Substitutions in a minibinder against flagellar FliJ

A lone histidine stands out in this site on the flagellar protein FliJ, a helical surface rich in glutamine and glutamate and broken by hydrophobic patches. The starting 89-residue minibinder lies against it mainly through helix 3, with help from helix 2. All structures here, and all gains, losses and ties, are computed estimates rather than measurements.

Target sequence: MKRFHSRVESLHRVREQTEKLARLSAAVSQAQKHEADQQVQQTEREIQELSQMAAQNFGVGCSSTLMQSVMAAMAHSQQQLGENRQQQEQAELELTAAIERVAEAQKDVQVVDRFQEREFRQHRQRQMVDEEHVRTESSSRRHARRTKPHGNATTEAESHTTGEQR

Starting binder: MINIKEFFEEVKDLDPDEKLEKLEKYEKDLKKEVKEKRKELDKLREKLNKNASPMERLIIKIMIRRELNKFTRNARKELQKAIDILMER

Backbone model:
Amino acid sequence: MKRFHSRVESLHRVREQTEKLARLSAAVSQAQKHEADQQVQQTEREIQELSQMAAQNFGVGCSSTLMQSVMAAMAHSQQQLGENRQQQEQAELELTAAIERVAEAQKDVQVVDRFQEREFRQHRQRQMVDEEHVRTESSSRRHARRTKPHGNATTEAESHTTGEQR
Amino acid sequence: MINIKEFFEEVKDLDPDEKLEKLEKYEKDLKKEVKEKRKELDKLREKLNKNASPMERLIIKIMIRRELNKFTRNARKELQKAIDILMER
């Protein structure tokens, strides 16, 4: 009982920590997806702004050096847009995978939770049966010098046993 | 800046609760570094915008945005590496 109960608590703790890590990974992937979407939109706006700036300066006496800088910035932004769209696709795939890992981790925690809840009910039920046996034996053997340990038995170091009395 | 090898050495011998505490601290430290980088780049943008034409200010805006995005993306990648270490151990 004692060693089995400790193993279930350890498994529950590991499964909860795995779920927390999976949730954090999904939060990171969601932030990356949101950022990738924003980068595509922002780069599209930058290309429009550069095009408008170039059009406003066409034929107005704009230096060829400044115009070359705008055209270079536009070409670079169009290359960046292609890269951002690839990153957007990759971020979507990663987010989908991260959400699936959260769902699997949640299922794993629920399985352990149901098992632990069942074991808690069975332990409480056994404890009530044992207490009835002790009462029955004490009534039948009142004259026996049987001493029951008082105080906090070391077995009550397991928190679950203590929690059952409340 | 962000040292995943140092993180691995700090956590490899820790129990699971201690590993999570170190991960949460690592996440906070990475967010703080992104905040500081944003402040640094904002100051640089103000400096470069002095006496800049409207066209030059647009180019400066684009360049500064790209630097911040690269830094933020790298920070998120480092955080994901730390999470992967804890999940695979």

Each mutant is made from, and compared with, the template, meaning the best design so far.

1. Checked in silico, M55L/R73K/R76K looks like a downgrade. On binder helix 3, Leu55 keeps the target's Met53, Leu66 and Val70 but loses Asn57. Binder Lys73 lacks arginine's hydrogen bond to target Gln87, and Lys76 keeps the salt bridge to target Glu35 without resting on Ala31 and Gln32. Reduced reach may be the cost, though no single substitution can be blamed.

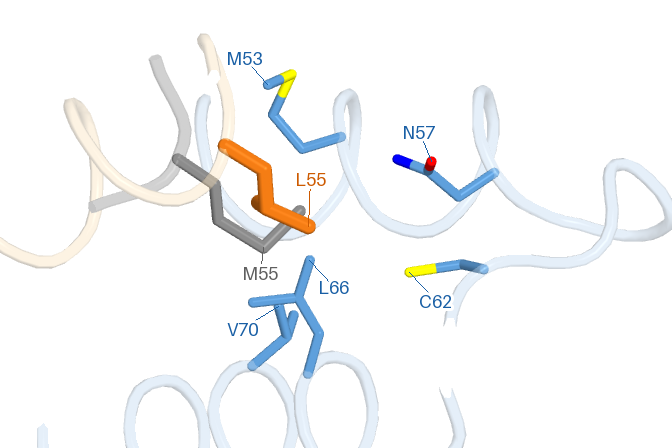
M55L near target Met53, Asn57, Leu66 and Val70, with the old side chain gray, the new one orange and target residues blue. Here and below, any dashes link polar atoms that lie close in one sampled model; the description keeps to bonds found in a majority of the models.

2. The K61R/N69D/M87R mutant's predicted grip is no tighter or looser than before. Binder Arg61 preserves the salt bridge to target Glu49, and Asp69 adds a hydrogen bond to target Gln39. Binder Arg87 trades target Leu21 for a hydrogen bond to Ser25, close to the like-charged Arg101, while binder Arg73 loses its bond to target Gln87. Gains and losses may cancel, and the template stays.

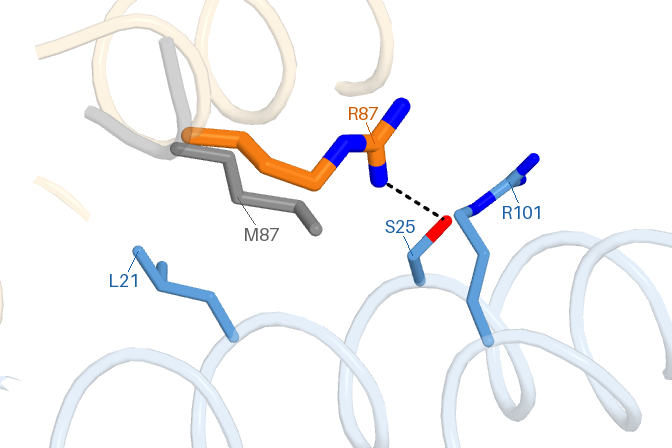
M87R with target Leu21, Ser25 and Arg101.

3. For R66H/K70N, the computed effect is favorable for binding. Midway along binder helix 3, Arg66 hydrogen-bonds to target His76 and Ser77. Its replacement bonds to target Glu46 and His76 and nestles against His76, Ser77 and Gln80, so a compact polar ring may fit better here. Binder Asn70 only grazes target Gln80, where lysine had no steady partner. Binder Ile59 and Met63 gain packing against target Ala73 and His76, although binder Lys61 loses its salt bridge. Both substitutions enter the template.

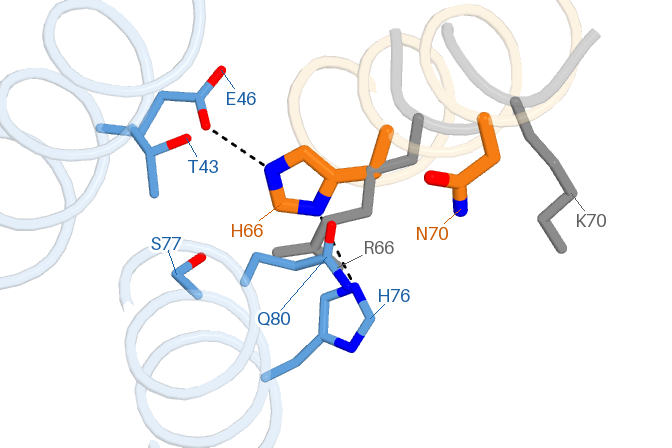
R66H/K70N with target Glu46, His76, Ser77 and Gln80.

4. With L58E/L86V, modelled binding deteriorates versus the template. Binder Leu58 covers target Glu49, Leu50 and Met53, whereas glutamate keeps only Met53. A carboxylate probably suits neither the hydrophobic surface nor the acidic neighbor. Binder Val86 still meets target Leu21, but binder Arg65 loses hydrogen bonds to target Gln39 and Thr43.

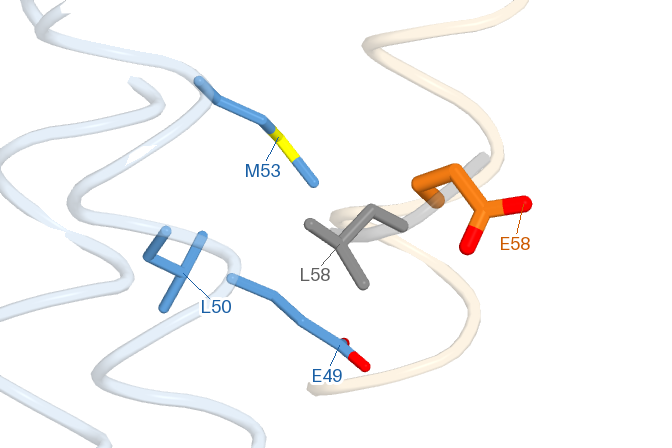
L58E with target Glu49, Leu50 and Met53.

5. The E56D/T72Y mutant seems, by prediction, to bind less strongly than the template. Binder Asp56 gives up a faint contact with target Leu66, while Tyr72 reaches target Glu35, which threonine does not steadily touch in this template. Over on helix 2, binder Asp17 loses its hydrogen bond to target Gln17. The local contacts do not clearly explain the decline.

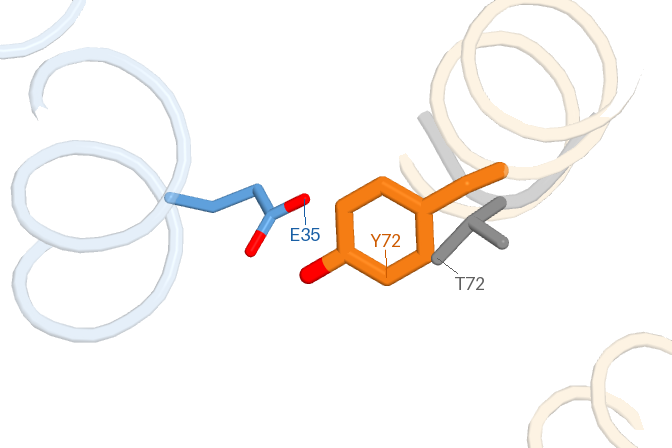
T72Y beside target Glu35.

6. In silico, L20S/R65W/L79Y looks like a step down. On binder helix 2, Ser20 only skims the target where leucine lay against its Gln17 and Leu21. Binder Trp65 still touches target Gln42 and Glu46, but arginine's salt bridge to Glu46 and hydrogen bonds to Gln39, Gln42 and Thr43 are gone. Either loss could matter. Binder Tyr79 stays on target Val28.

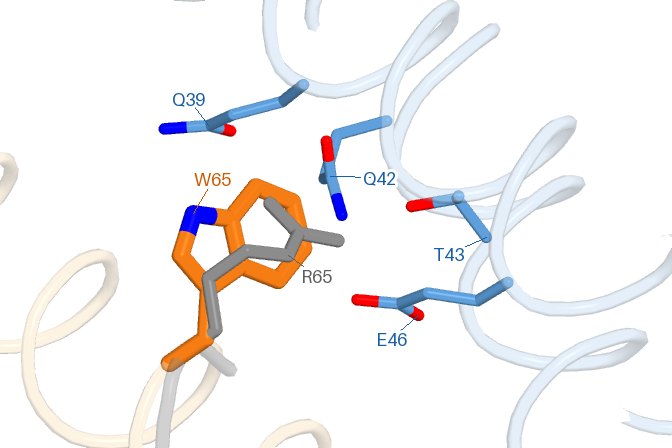
R65W with target Gln39, Gln42, Thr43 and Glu46.

7. The L23E/I62L/L79E mutant's predicted grip is far looser than before. Binder positions 23 and 79 still face target Leu24 and Val28, but now press charges against these hydrophobic side chains, probably at a high cost in lost hydration. Binder Leu62 keeps target Glu46 and loses Leu50, suggesting that side-chain branching may matter too.

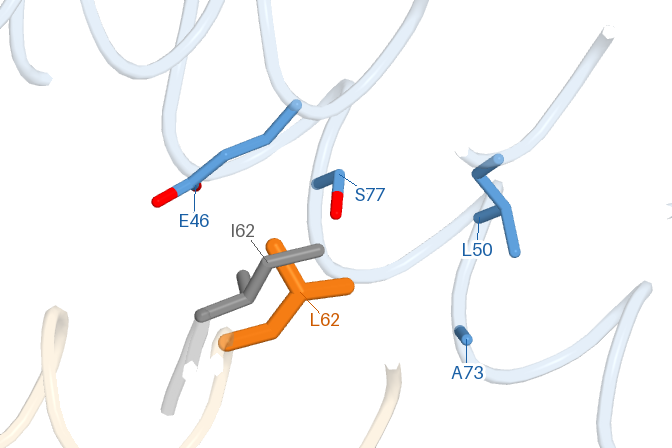
I62L with target Glu46, Leu50, Ala73 and Ser77.

8. For M63Q/L86Y, the computed effect is unfavorable for binding. Binder Met63 lies against target Ala73 and His76, whereas the more polar glutamine finds no lasting partner, and binder Ile59 also leaves that alanine. Binder Tyr86 meets target Leu21 as leucine does. Thinner packing around the alanine is a plausible cause.

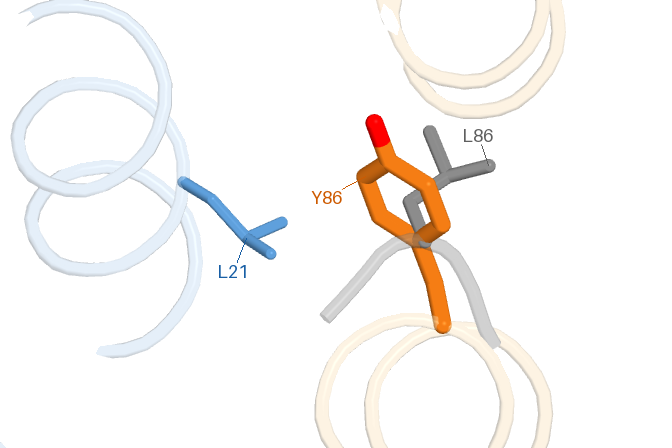
L86Y beside target Leu21.

9. With P16G/N69D/R76F, predicted binding improves over the template. Binder Arg76 rests only on target Gln32 in that template, while phenylalanine spreads across Ala31, Gln32 and Glu35. A ring can cover the hydrocarbon parts of polar side chains, which may be the benefit. Binder Asp69 gains a backbone hydrogen bond with target Gln39 despite the like-charged Glu35 nearby, and binder Gly16 retains little of proline's contact with target Gln17. Binder Lys61 also recovers its salt bridge. All three substitutions are carried forward.

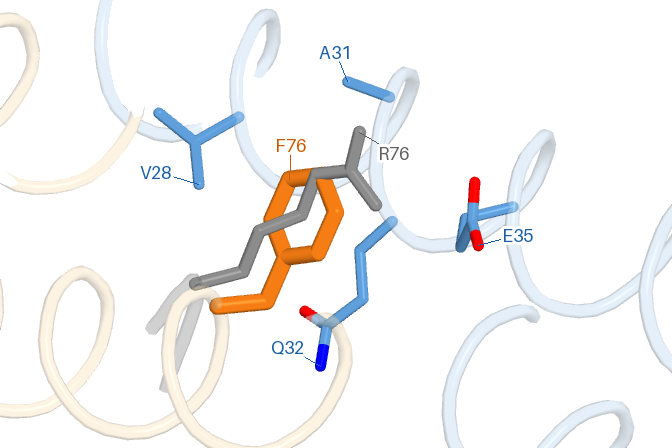
R76F with target Val28, Ala31, Gln32 and Glu35.

10. The K32D/P54E/T72K mutant seems, by prediction, to bind about as strongly as the template. Binder position 32 makes no steady contact either way, Glu54 leans on target Met53 more than proline does, and binder Lys72 turns packing against target Glu35 into a salt bridge. Exposed ion pairs often gain little because water competes for both partners, which may apply here. None is kept.

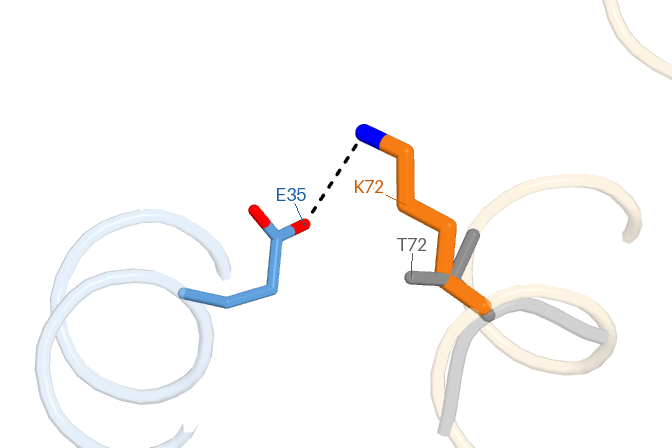
T72K beside target Glu35.

11. Checked computationally, D69N/F76R looks like a downgrade. Binder Asn69 hydrogen-bonds to target Gln39, and Arg76 forms a salt bridge with target Glu35 while touching Ala31 and Gln32. However, binder Thr72 and Ile83 lose their packing against target Glu35 and Val28. Since binder Gly16 remains, this reversal supports the Asp69/Phe76 pair, despite its poorer charge matching, without separating the two.

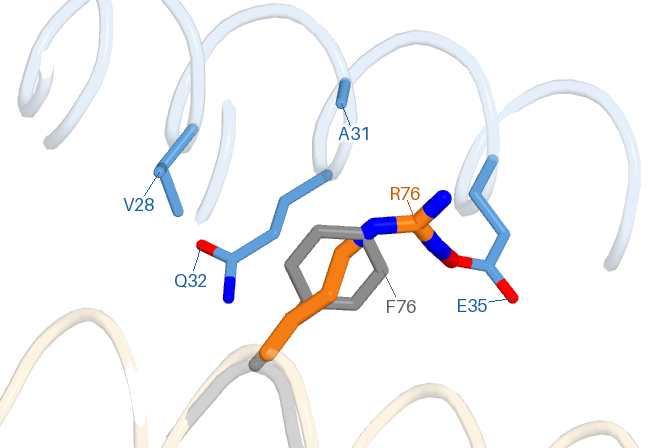
F76R with target Val28, Ala31, Gln32 and Glu35.

12. The L20I/E24K/M55L mutant's modelled grip is essentially unchanged. Binder Ile20 keeps target Gln17 and Lys20 but loses Leu21, and binder Lys24 brings a like charge near target Lys20. Here binder Leu55 retains all of methionine's partners, including target Asn57, so leucine appears tolerable on this patch. The template stays.

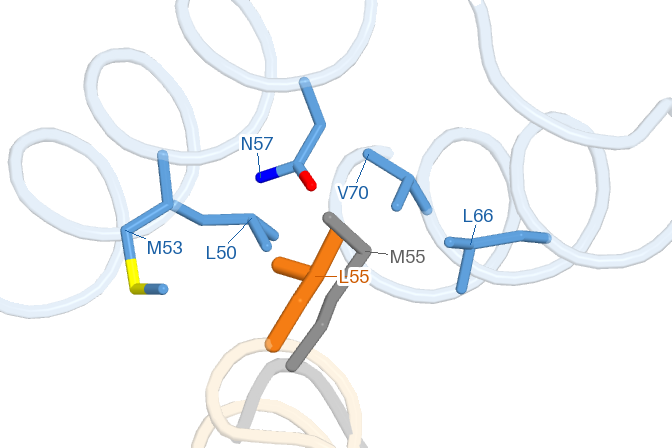
M55L with target Met53, Asn57, Leu66 and Val70.

13. For M55L/M63Y, the computed effect is neutral for binding. Binder Leu55 again preserves methionine's contacts, and Tyr63 reaches target Ala73 as well as His76. An aromatic ring apparently can stand in for methionine's nonpolar surface, but neither substitution is adopted.

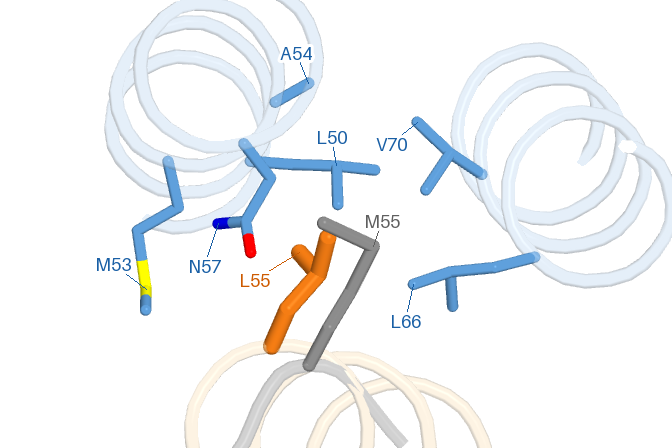
M55L among target Met53, Ala54, Asn57, Leu66 and Val70.

14. With L20I/R73Y/K77E, predicted binding holds steady. Binder Tyr73 stays against target Gln87 but lacks arginine's hydrogen bonds to Gln39 and Asn84. Binder Glu77 swaps a glancing contact with target Gln87 for proximity to the like-charged Glu94, and binder Ile20 again misses target Leu21. A new hydrogen bond from binder Gln80 to target Gln32 may compensate in part. The template is unchanged.

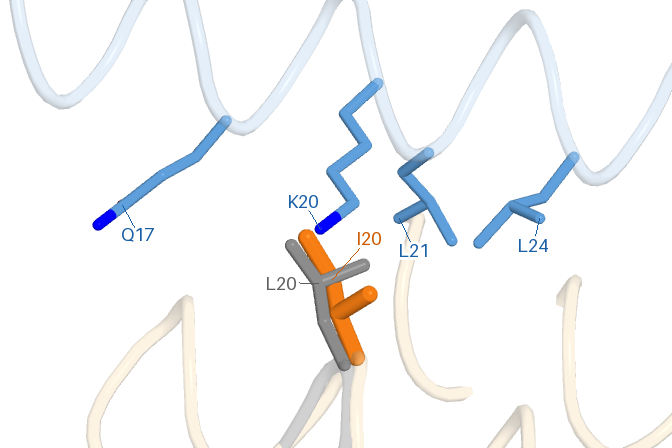
L20I with target Gln17, Lys20, Leu21 and Leu24.

15. The L20I/N70H/M87I mutant appears in the model to bind about as strongly as the template. Binder His70 turns a light touch on target Gln80 into a hydrogen bond, while binder Ile87 keeps target Leu21 but not Ala22. Binder Ile20 loses that leucine once more. These small trades may balance, and none is retained.

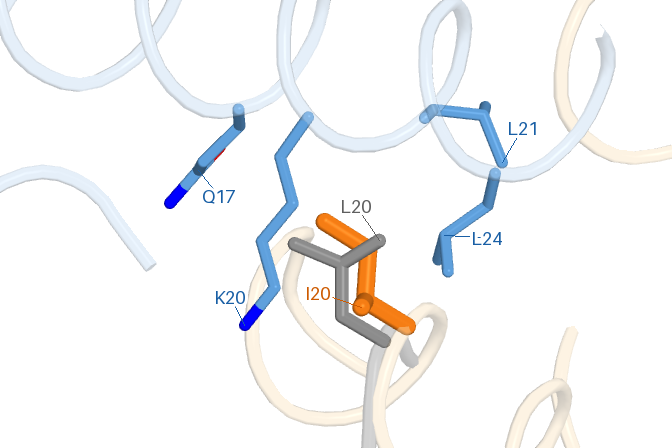
L20I near target Gln17, Lys20, Leu21 and Leu24.

16. In silico, D17E/I62Q/L79F looks like a large downgrade. Binder Glu17 loses aspartate's hydrogen bond to target Gln17. Binder Gln62 gains one to target Ser77 but abandons Leu50, and binder His66 loses its bond to target His76. Binder Phe79 touches target Leu24 in addition to Val28. Disruption around binder position 62 is a reasonable suspect, though helix 2 loses contacts too.

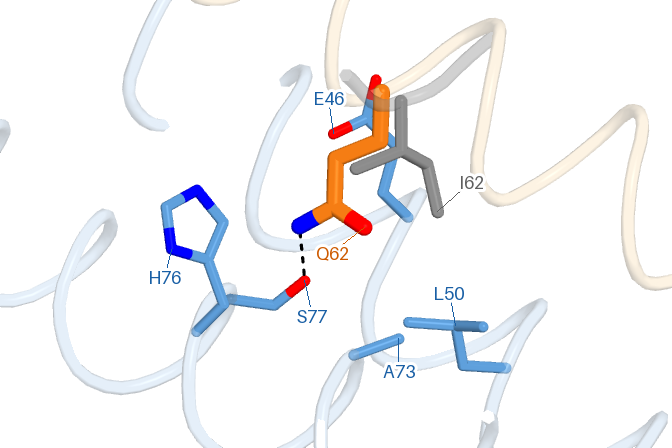
I62Q with target Glu46, Leu50, His76 and Ser77.

17. The R65M/I83V/R89E mutant's predicted grip is looser than before. Binder Met65 merely brushes target Gln42 and Glu46, without arginine's hydrogen bonds or salt bridge. The smaller binder Val83 keeps target Ser25 but loses Val28. At the binder's tail, Glu89 removes a like-charge approach to target Arg101, but any relief seems too small to offset those losses.

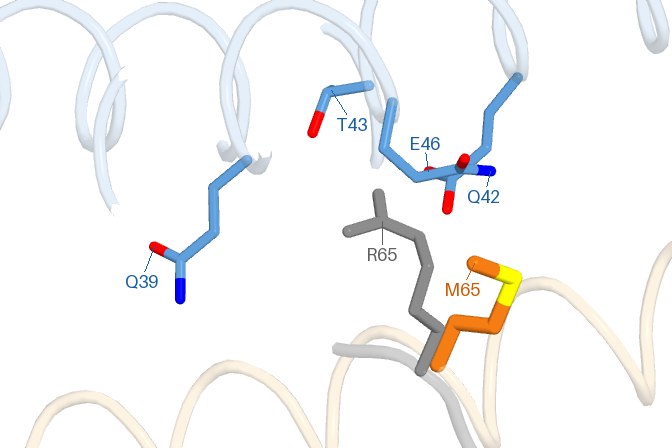
R65M with target Gln39, Gln42, Thr43 and Glu46.

The best design overall is mutant 9, which carries P16G/R66H/N69D/K70N/R76F relative to the start. It is predicted to bind far better than the starting binder, and its interface is modelled with confidence.

Final binder: MINIKEFFEEVKDLDGDEKLEKLEKYEKDLKKEVKEKRKELDKLREKLNKNASPMERLIIKIMIRHELDNFTRNAFKELQKAIDILMER

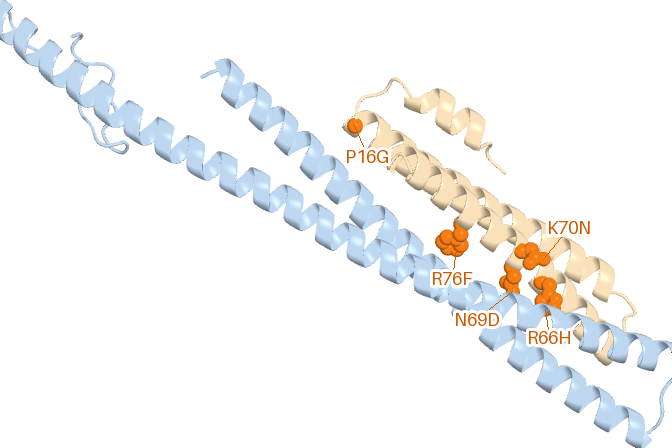
The whole final complex, with the target pale blue, the binder pale orange and side chains that differ from the start as orange spheres.

For this target, the predictions favor a long helix that matches polar and hydrophobic patches in turn. In the middle, they favor binder Arg65 against target Gln42, Thr43 and Glu46, and a compact binder His66 linking target Glu46 and His76. Further along, they favor binder Phe76 across target Ala31, Gln32 and Glu35. The evidence for binder His66 comes together with Asn70, and that for Phe76 with Asp69.

On either side, the predictions favor hydrophobic side chains: binder Leu58 and Ile62 over target Leu50, methionine or leucine at binder position 55, methionine or tyrosine at 63, and nonpolar residues at binder positions 20, 23, 79 and 83 along the target's Leu21, Leu24 and Val28 strip. They argue against making these positions polar or charged, or replacing binder Arg65 with a nonpolar residue. Both of the largest predicted losses include a replacement of binder Ile62 that lets go of target Leu50, though each comes with other substitutions. An extra salt bridge or hydrogen bond is no guarantee of better predicted binding here.